# Fitting a nanobody to an acidic and hydrophobic site on an ImmA/IrrE peptidase

The chemical problem at this site was its mixed surface. One helix placed glutamates right beside hydrophobic side chains, so a binder had to cover nonpolar patches without stranding charged groups away from water. The target was an ImmA/IrrE family metallo-endopeptidase from Bacillota, possibly a single domain of it, and the binder was a 112-residue nanobody.

Target sequence: MTWIKEIVEGLIEVYKTRNVYEIIEILDIKLIRKEMRPGIKGRFLRDLFYNEYIYISNELSDEEEKVVIAHELGHAILHTNLNSSYYTENHLLNKDKIEYQANKFAAELLISNNIDFSTYDSMTIKEMSCILGVSERLIELKFK

Starting nanobody: EVQLVESGGGLVQAGGSLRLSCVASGINIRNNLMAWYRQPPGNERDWVATIGGSATYYADSVKGRFTVSRDNAKNTLYLQMNSLEPEDTATYYCWDYKSRIWGQGTLVTVSS

Modelled complex:
């Protein structure tokens, strides 16, 4: 999805960062860490007064936490009519249009544009996952 | 109060041109990530163009025909639309990614 990549590139140009924590602060999105129900890793919420919240489970690794935040940030940026969404187990495999778009947003944001597809021609997705410290599915979303 | 007000829409023949304006108040749009979206009748809102600090980005369907620009002194975003086609018929919306406020939209109708 070329349009999502171009929006992400614009965000990075204007805000001078790929760091999800810095971006949500710039956008006045509140990050709340809490215990979540089993199977729930995060949630995006936009209330009636247009306050925006990203909830994340206390139990996530640092790497996984960034993926959840980037995905929910994708909803905040791309999906202006969406008021609530949950991030669940294996959510990067979700094929729903809106969830796929948020996953694509997360992949474009978290994986640097300095790494193009031709650089990885000799590597497997598993090898790239190990080197980059991100899931294989996120790499597929970035370069597909 | 943050407001974006689009104007400049109307009826135009295919091949014609229009310039849309989006006047912002309550925010300063200087160097903000701003965009134009459009909603064709009976369809979802589609991304058209984005302007960052200096870079511009365009949907494939409008590349070479549309130009997004900004006048910081007037706090106004523009969309210059040339070589209009009936498929460009839509309500056009201005968007600021920081404030996340939509304007009311301006209707562009391109007749064949």
């Amino acid at each position: 999805m070329t349009w999502i990549k171009e929006i992400v590139e614009g965000l990075i140009e204007v805000y001078k960062t790929r760091n999800v924590y810095e971006i949500i602060e710039i956008l006045d999105i509140k990050l709340i860490r809490k215990e979540m129900r089993p199977g729930i890793k995060g949630r995006f919420l936009r209330d009636l007064f247009y306050n925006e919240y990203i909830y994340i489970s206390n139990e996530l690794s640092d790497e996984e936490e960034k993926v959840v935040i980037a995905h929910e940030l994708g909803h905040a940026i791309l999906h202006t009519n969406l008021n609530s969404s949950y991030y669940t187990e294996n959510h990067l495999l979700n094929k729903d249009k809106i969830e796929y778009q948020a996953n694509k947003f997360a992949a474009e944001l978290l994986i640097s544009n300095n790494i193009d597809f031709s650089t990885y021609d000799s590597m497997t997705i598993k090898e790239m996952s190990c080197i980059l410290g991100v899931s294989e599915r996120l790499i597929e979303l970035k370069f597909k | 109060e943050v407001q974006l007000v689009e104007s400049g829409g109307g009826l135009v023949q295919a091949g014609g041109s229009l310039r849309l304006s989006c006047v912002a108040s309550g925010i300063n749009i200087r160097n903000n990530l701003m965009a134009w979206y459009r909603q064709p009748p009976g369809n979802e809102r589609d991304w058209v163009a984005t302007i960052g600090g200096s870079a511009t980005y365009y949907a494939d369907s409008v590349k070479g025909r549309f130009t997004v620009s900004r006048d910081n002194a007037k706090n106004t975003l523009y969309l210059q639309m040339n070589s209009l086609e009936p498929e460009d018929t839509a309500t056009y919306y201005c968007w600021d990614y920081k404030s996340r406020i939509w304007g009311q939209g301006t209707l562009v109708t391109v007749s064949s």

Every structure and every change in binding here was computed, and none was measured. Numbering runs sequentially along each chain and does not follow an antibody scheme.

In the starting model, the nanobody's L33 (CDR1) rested on target G10, L11 and V14. In CDR2, the backbone of residues 53 to 55 hydrogen-bonded to target E13, while Y57 lay across E6, E9 and G10. In CDR3, Y97 met target I7 and I77, and R100 formed a salt bridge with E52. Each trial altered the parent sequence, meaning the best design up to that point.

## Trial 1: G52W/G53H/Y57N

Introducing G52W/G53H/Y57N gave much looser predicted binding. In CDR2, G52 had only grazed target E13 and V14, G53 had bonded to E13 through its backbone, and Y57 had covered the helix. The variant had no reliable pose. Tryptophan may have crowded the helix, or asparagine may have covered too little of it.

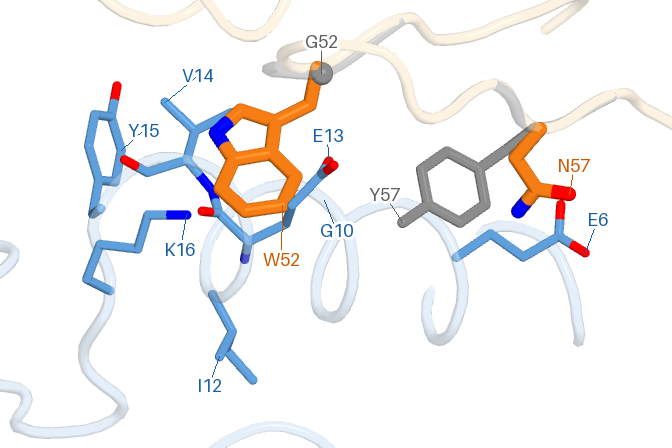
G52W and Y57N overlaid on the parent pose near target E6, G10, E13 and V14, with old side chains gray, new ones orange and target residues blue. Throughout, dashed lines are the polar contacts of just the one model drawn; the text follows the consensus of the predictions, so the two can differ.

## Trial 2: G52Y/Y57W/R100Y

The thing to know about G52Y/Y57W/R100Y is that it greatly weakened the predicted interaction. It enlarged two CDR2 residues and removed the CDR3 arginine that had paired with target E52 and hydrogen-bonded to the L27 backbone. Tyrosine cannot supply that charge, but with three substitutions and no trustworthy pose, the cause stayed open.

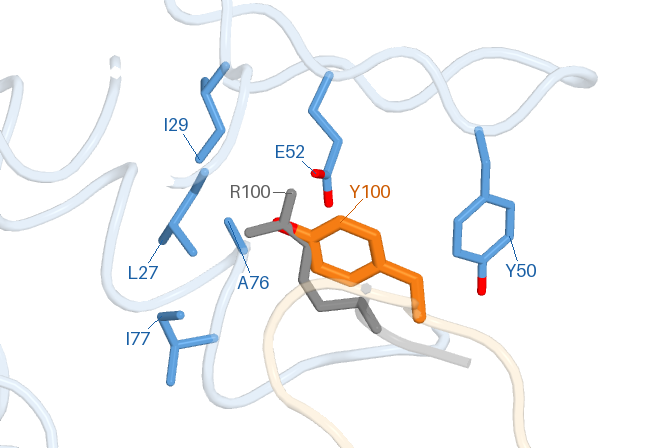
R100Y overlaid on the parent pose near target L27, Y50, E52 and I77.

## Trial 3: L33A

The L33A variant, built from the parent sequence, was predicted to be a far weaker binder. Leucine had reached from CDR1 to target G10, L11 and V14, and with alanine no convincing complex emerged. A glycine leaves a shallow hollow on a helix, and a methyl group was probably too short to fill it.

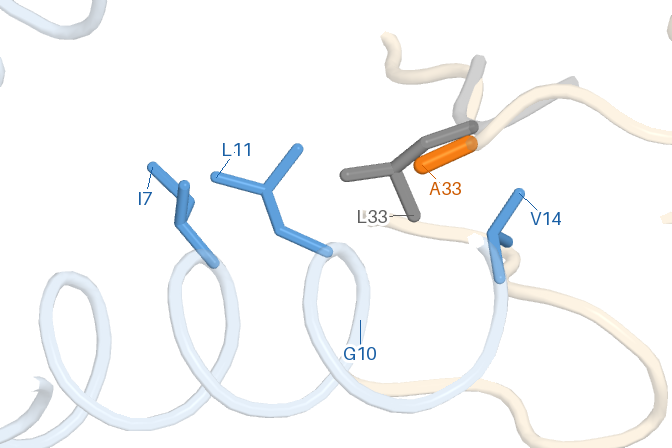
L33A beside target I7, G10, L11 and V14.

## Trial 4: G52R/Y57R/R100F

The outcome of G52R/Y57R/R100F was a large predicted loss of binding, with no dependable pose. Two arginines in CDR2 could in principle have complemented the helix glutamates. However, one replaced a glycine close to target E13 and V14, and phenylalanine gave up the salt bridge to E52. The individual effects could not be separated.

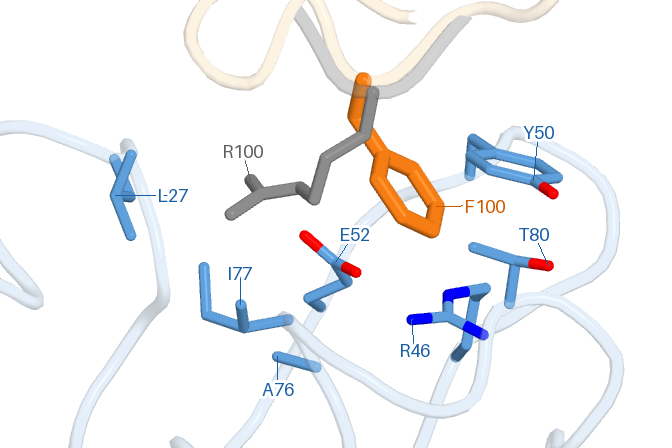
R100F overlaid on the parent pose near target L27, R46, E52 and I77.

## Trial 5: K98R

Incorporating K98R sharply reduced predicted affinity. This CDR3 lysine had made only glancing contact with target Y15, I26 and L27, and arginine kept its charge, yet the variant could not be placed with confidence. The contacts did not explain the loss.

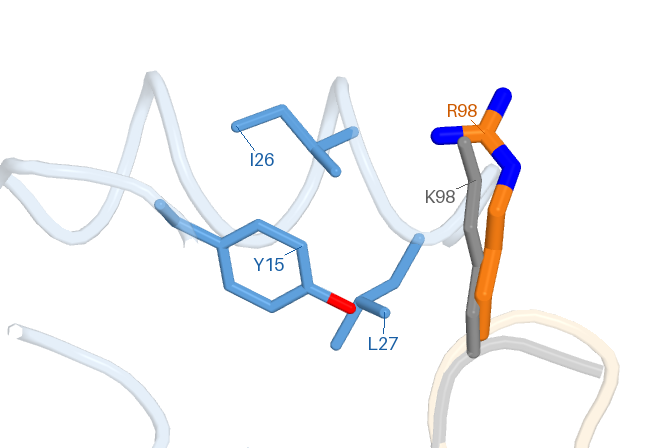
K98R beside target Y15, I26 and L27.

## Trial 6: A55R/R100N

With A55R/R100N introduced, modelled binding was far looser and the pose uncertain. A55 had used only its backbone to bind target E13, whereas R100 had engaged E52 and L27. Short, neutral asparagine was unlikely to replace those contacts, though the new CDR2 arginine may also have contributed.

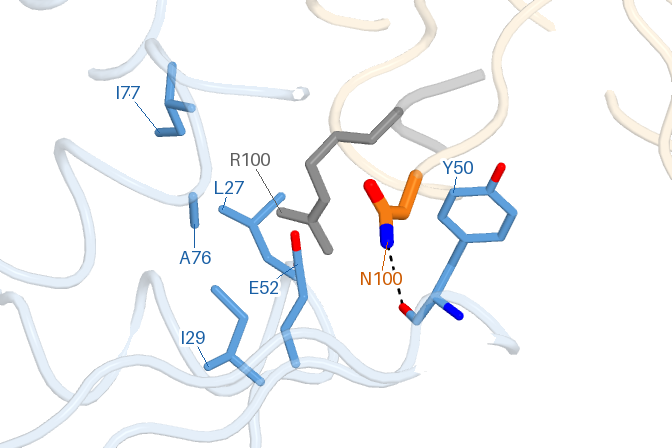
R100N beside target L27, Y50, E52 and I77.

## Trial 7: G53L/A55H

What mattered about G53L/A55H was that it strengthened the predicted interaction. Both CDR2 positions kept their backbone hydrogen bonds to target E13. Leucine added packing against E13 and V14, while histidine both leaned on E13 and made another hydrogen bond to it. The pair apparently enclosed the glutamate while keeping it supplied with polar partners. This variant became the parent sequence.

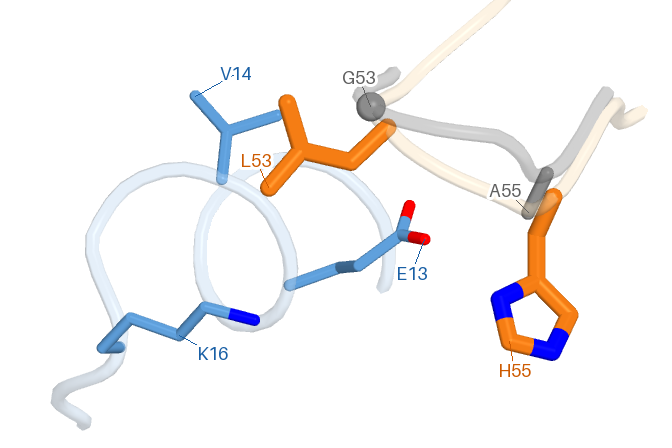
G53L and A55H beside target E13, V14 and K16.

## Trial 8: T50N/L53Y/Y97L

Built from that parent sequence, the T50N/L53Y/Y97L variant was the stronger binder in the prediction. In CDR2, T50 had merely brushed target I7, whereas asparagine hydrogen-bonded to the E6 backbone. Y53 retained the E13 contacts but not the packing on V14. In CDR3, L97 kept I77 and exchanged I7 for L11 and Y15, suggesting that a branched side chain suited this hydrophobic patch.

Neighboring contacts shifted too. The binder's L33 traded L11 and V14 for I7, W95 and R100 gained I77, and Y57 lost G10. No single substitution could be credited, and all three were carried forward.

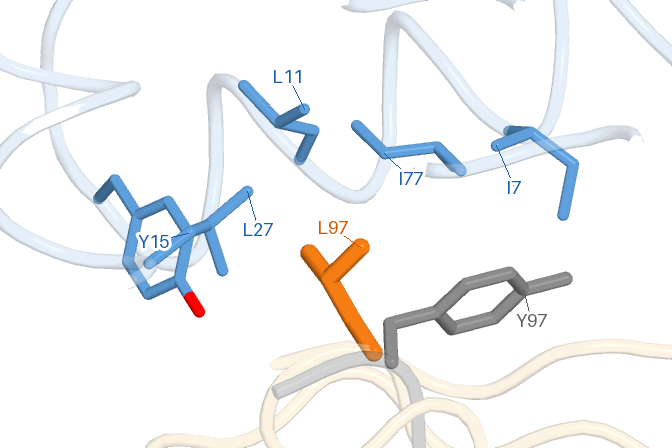
Y97L beside target I7, L11, Y15 and I77.

## Trial 9: L33A

The outcome of L33A in this background was a steep drop in predicted binding. Leucine had now been resting on target I7 and G10, and shortening it again left no credible pose. G10 was its partner in both backgrounds, which supported the idea that it filled the space over that glycine.

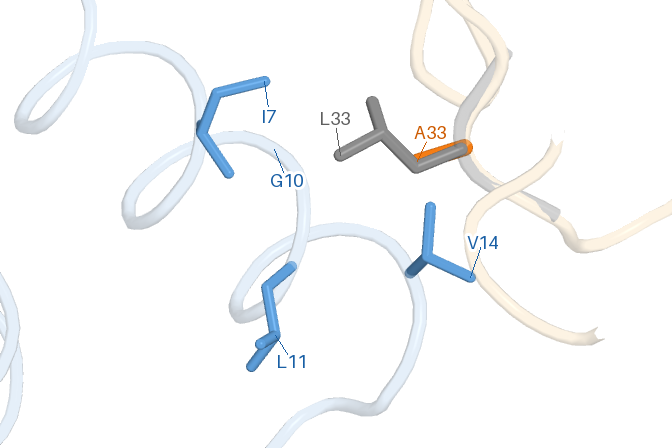
L33A overlaid on the parent pose near target I7, G10, L11 and V14.

## Trial 10: L33A/N50T/H55D

Incorporating L33A/N50T/H55D greatly lowered expected affinity and left the pose unresolved. It removed the leucine over target G10 and the asparagine bonded to E6, and put a negative charge where histidine had bound E13. Each was plausibly harmful, but L33A alone had already caused a large predicted loss, so little could be learned about the others.

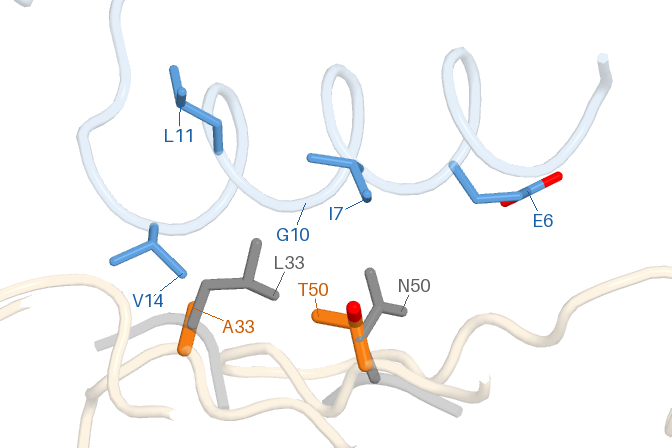
L33A and N50T beside target E6, I7, G10 and V14.

## Trial 11: N31H/Y53I/S54R

Introducing N31H/Y53I/S54R led to much looser computed binding. In CDR1, histidine skimmed target V14 just as asparagine had. I53 kept its E13 contacts and added V14. R54 retained the backbone bond to E13 but lost serine's additional hydrogen bond and formed no salt bridge, while H55 lost its backbone bond to E13. The disturbed network around this glutamate probably outweighed the extra packing.

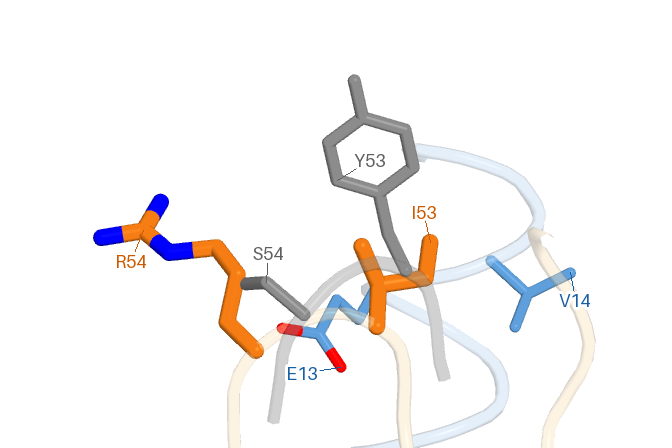
Y53I and S54R beside target E13 and V14.

## Trial 12: N50D/G52N

The main point about N50D/G52N was that it severely weakened the modelled interaction. Aspartate replaced the hydrogen bond to the target E6 backbone with a negative charge close to that glutamate. N52 gained a hydrogen bond to E13, but Y53 and S54 lost their backbone bonds to it, and framework W47 left E6. New contacts from L97 and K98 to V14 did not compensate. Charge repulsion and a displaced CDR2 were both plausible causes.

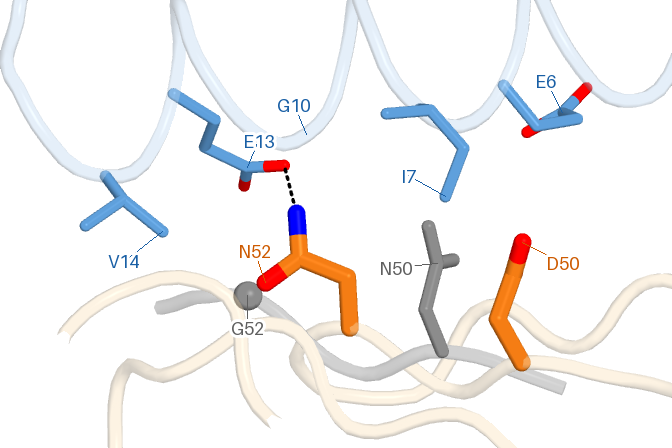
N50D and G52N beside target E6, G10, E13 and V14.

## Trial 13: Y57R

The Y57R variant, made from the parent sequence, was predicted to bind more strongly. By this stage, the CDR2 tyrosine had touched only target E6. Arginine packed along E6 and E9 and formed salt bridges with E6 and E13, two turns apart on the helix. Its length and charge seemed well matched to this acidic stripe, so the loss in trial 4 probably came from the accompanying substitutions or the different background. Y57R joined the parent sequence.

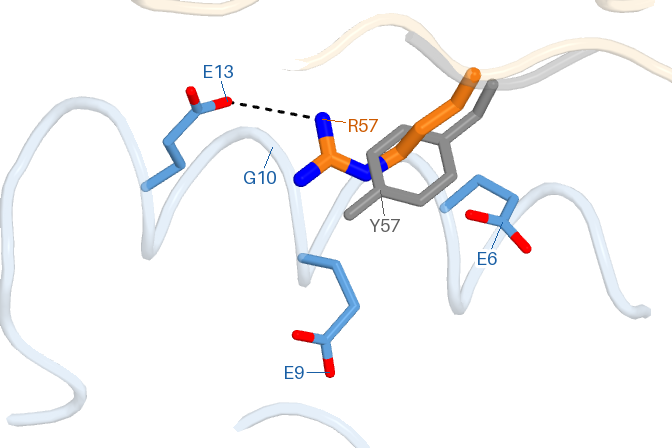
Y57R beside target E6, E9, G10 and E13.

## Trial 14: R57M

The outcome of R57M was a large loss of predicted binding. Methionine still lay against target E6, but both salt bridges and the E9 contact disappeared. Since methionine is also long and flexible, the comparison pointed to arginine's charged tip as the useful feature.

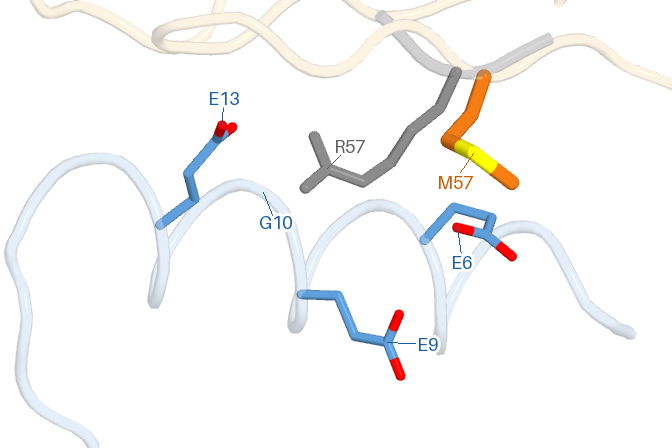
R57M beside target E6, E9, G10 and E13.

## Trial 15: H55A/L97Y

Incorporating H55A/L97Y, which restored two starting residues, cut predicted affinity heavily. Alanine kept the backbone bond to target E13 but no longer packed against it. Tyrosine returned to I7 and I77, giving up L11 and Y15, and the neighboring K98 lost a hydrogen bond to the target I26 backbone. This supported H55 and L97 as a pair without showing which mattered more.

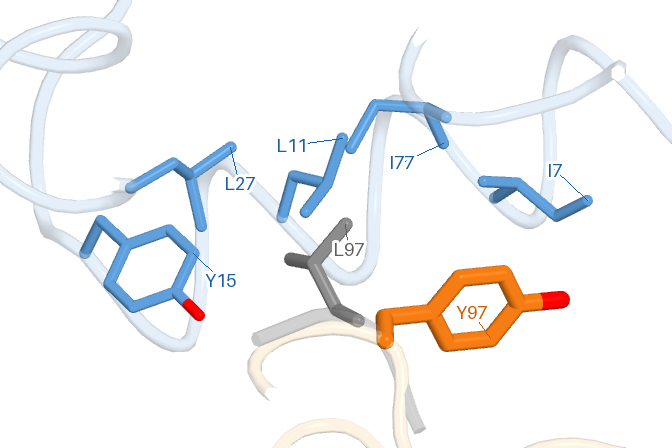
L97Y beside target I7, L11, Y15 and I77.

## The final design: T50N/G53Y/A55H/Y57R/Y97L

The best design was the one from trial 13. It was predicted to bind far better than the starting nanobody, and its interface was modelled with confidence.

Final nanobody: EVQLVESGGGLVQAGGSLRLSCVASGINIRNNLMAWYRQPPGNERDWVANIGYSHTRYADSVKGRFTVSRDNAKNTLYLQMNSLEPEDTATYYCWDLKSRIWGQGTLVTVSS

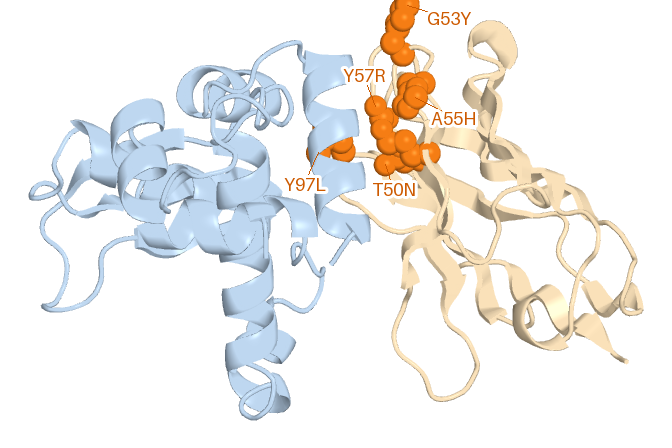
The whole final complex, with the target pale blue, the nanobody pale orange and side chains that differ from the start as orange spheres.

## What this target wants from a binder

The predictions favored leucine at binder position 33, over target G10, and arginine at 57, bridging target E6 and E13. Both preferences rested on single substitutions, as did the unexplained preference for lysine over arginine at 98.

Combined substitutions suggested a neutral hydrogen-bond donor such as asparagine at 50, leucine at 97 against target L11, Y15 and I77, and a Y53, S54 and H55 loop holding E13 through its backbone. In the final model, the binder's W47 and W95 added hydrophobic packing, while E44 and R100 paired with target K97 and E52 respectively.

The predictions argued against shortening L33, removing the charge at 57, placing acidic residues near the helix glutamates, or disturbing the backbone bonds to E13. They also favored keeping G52 and R100, since every variant that replaced either fared far worse, although neither was ever changed alone.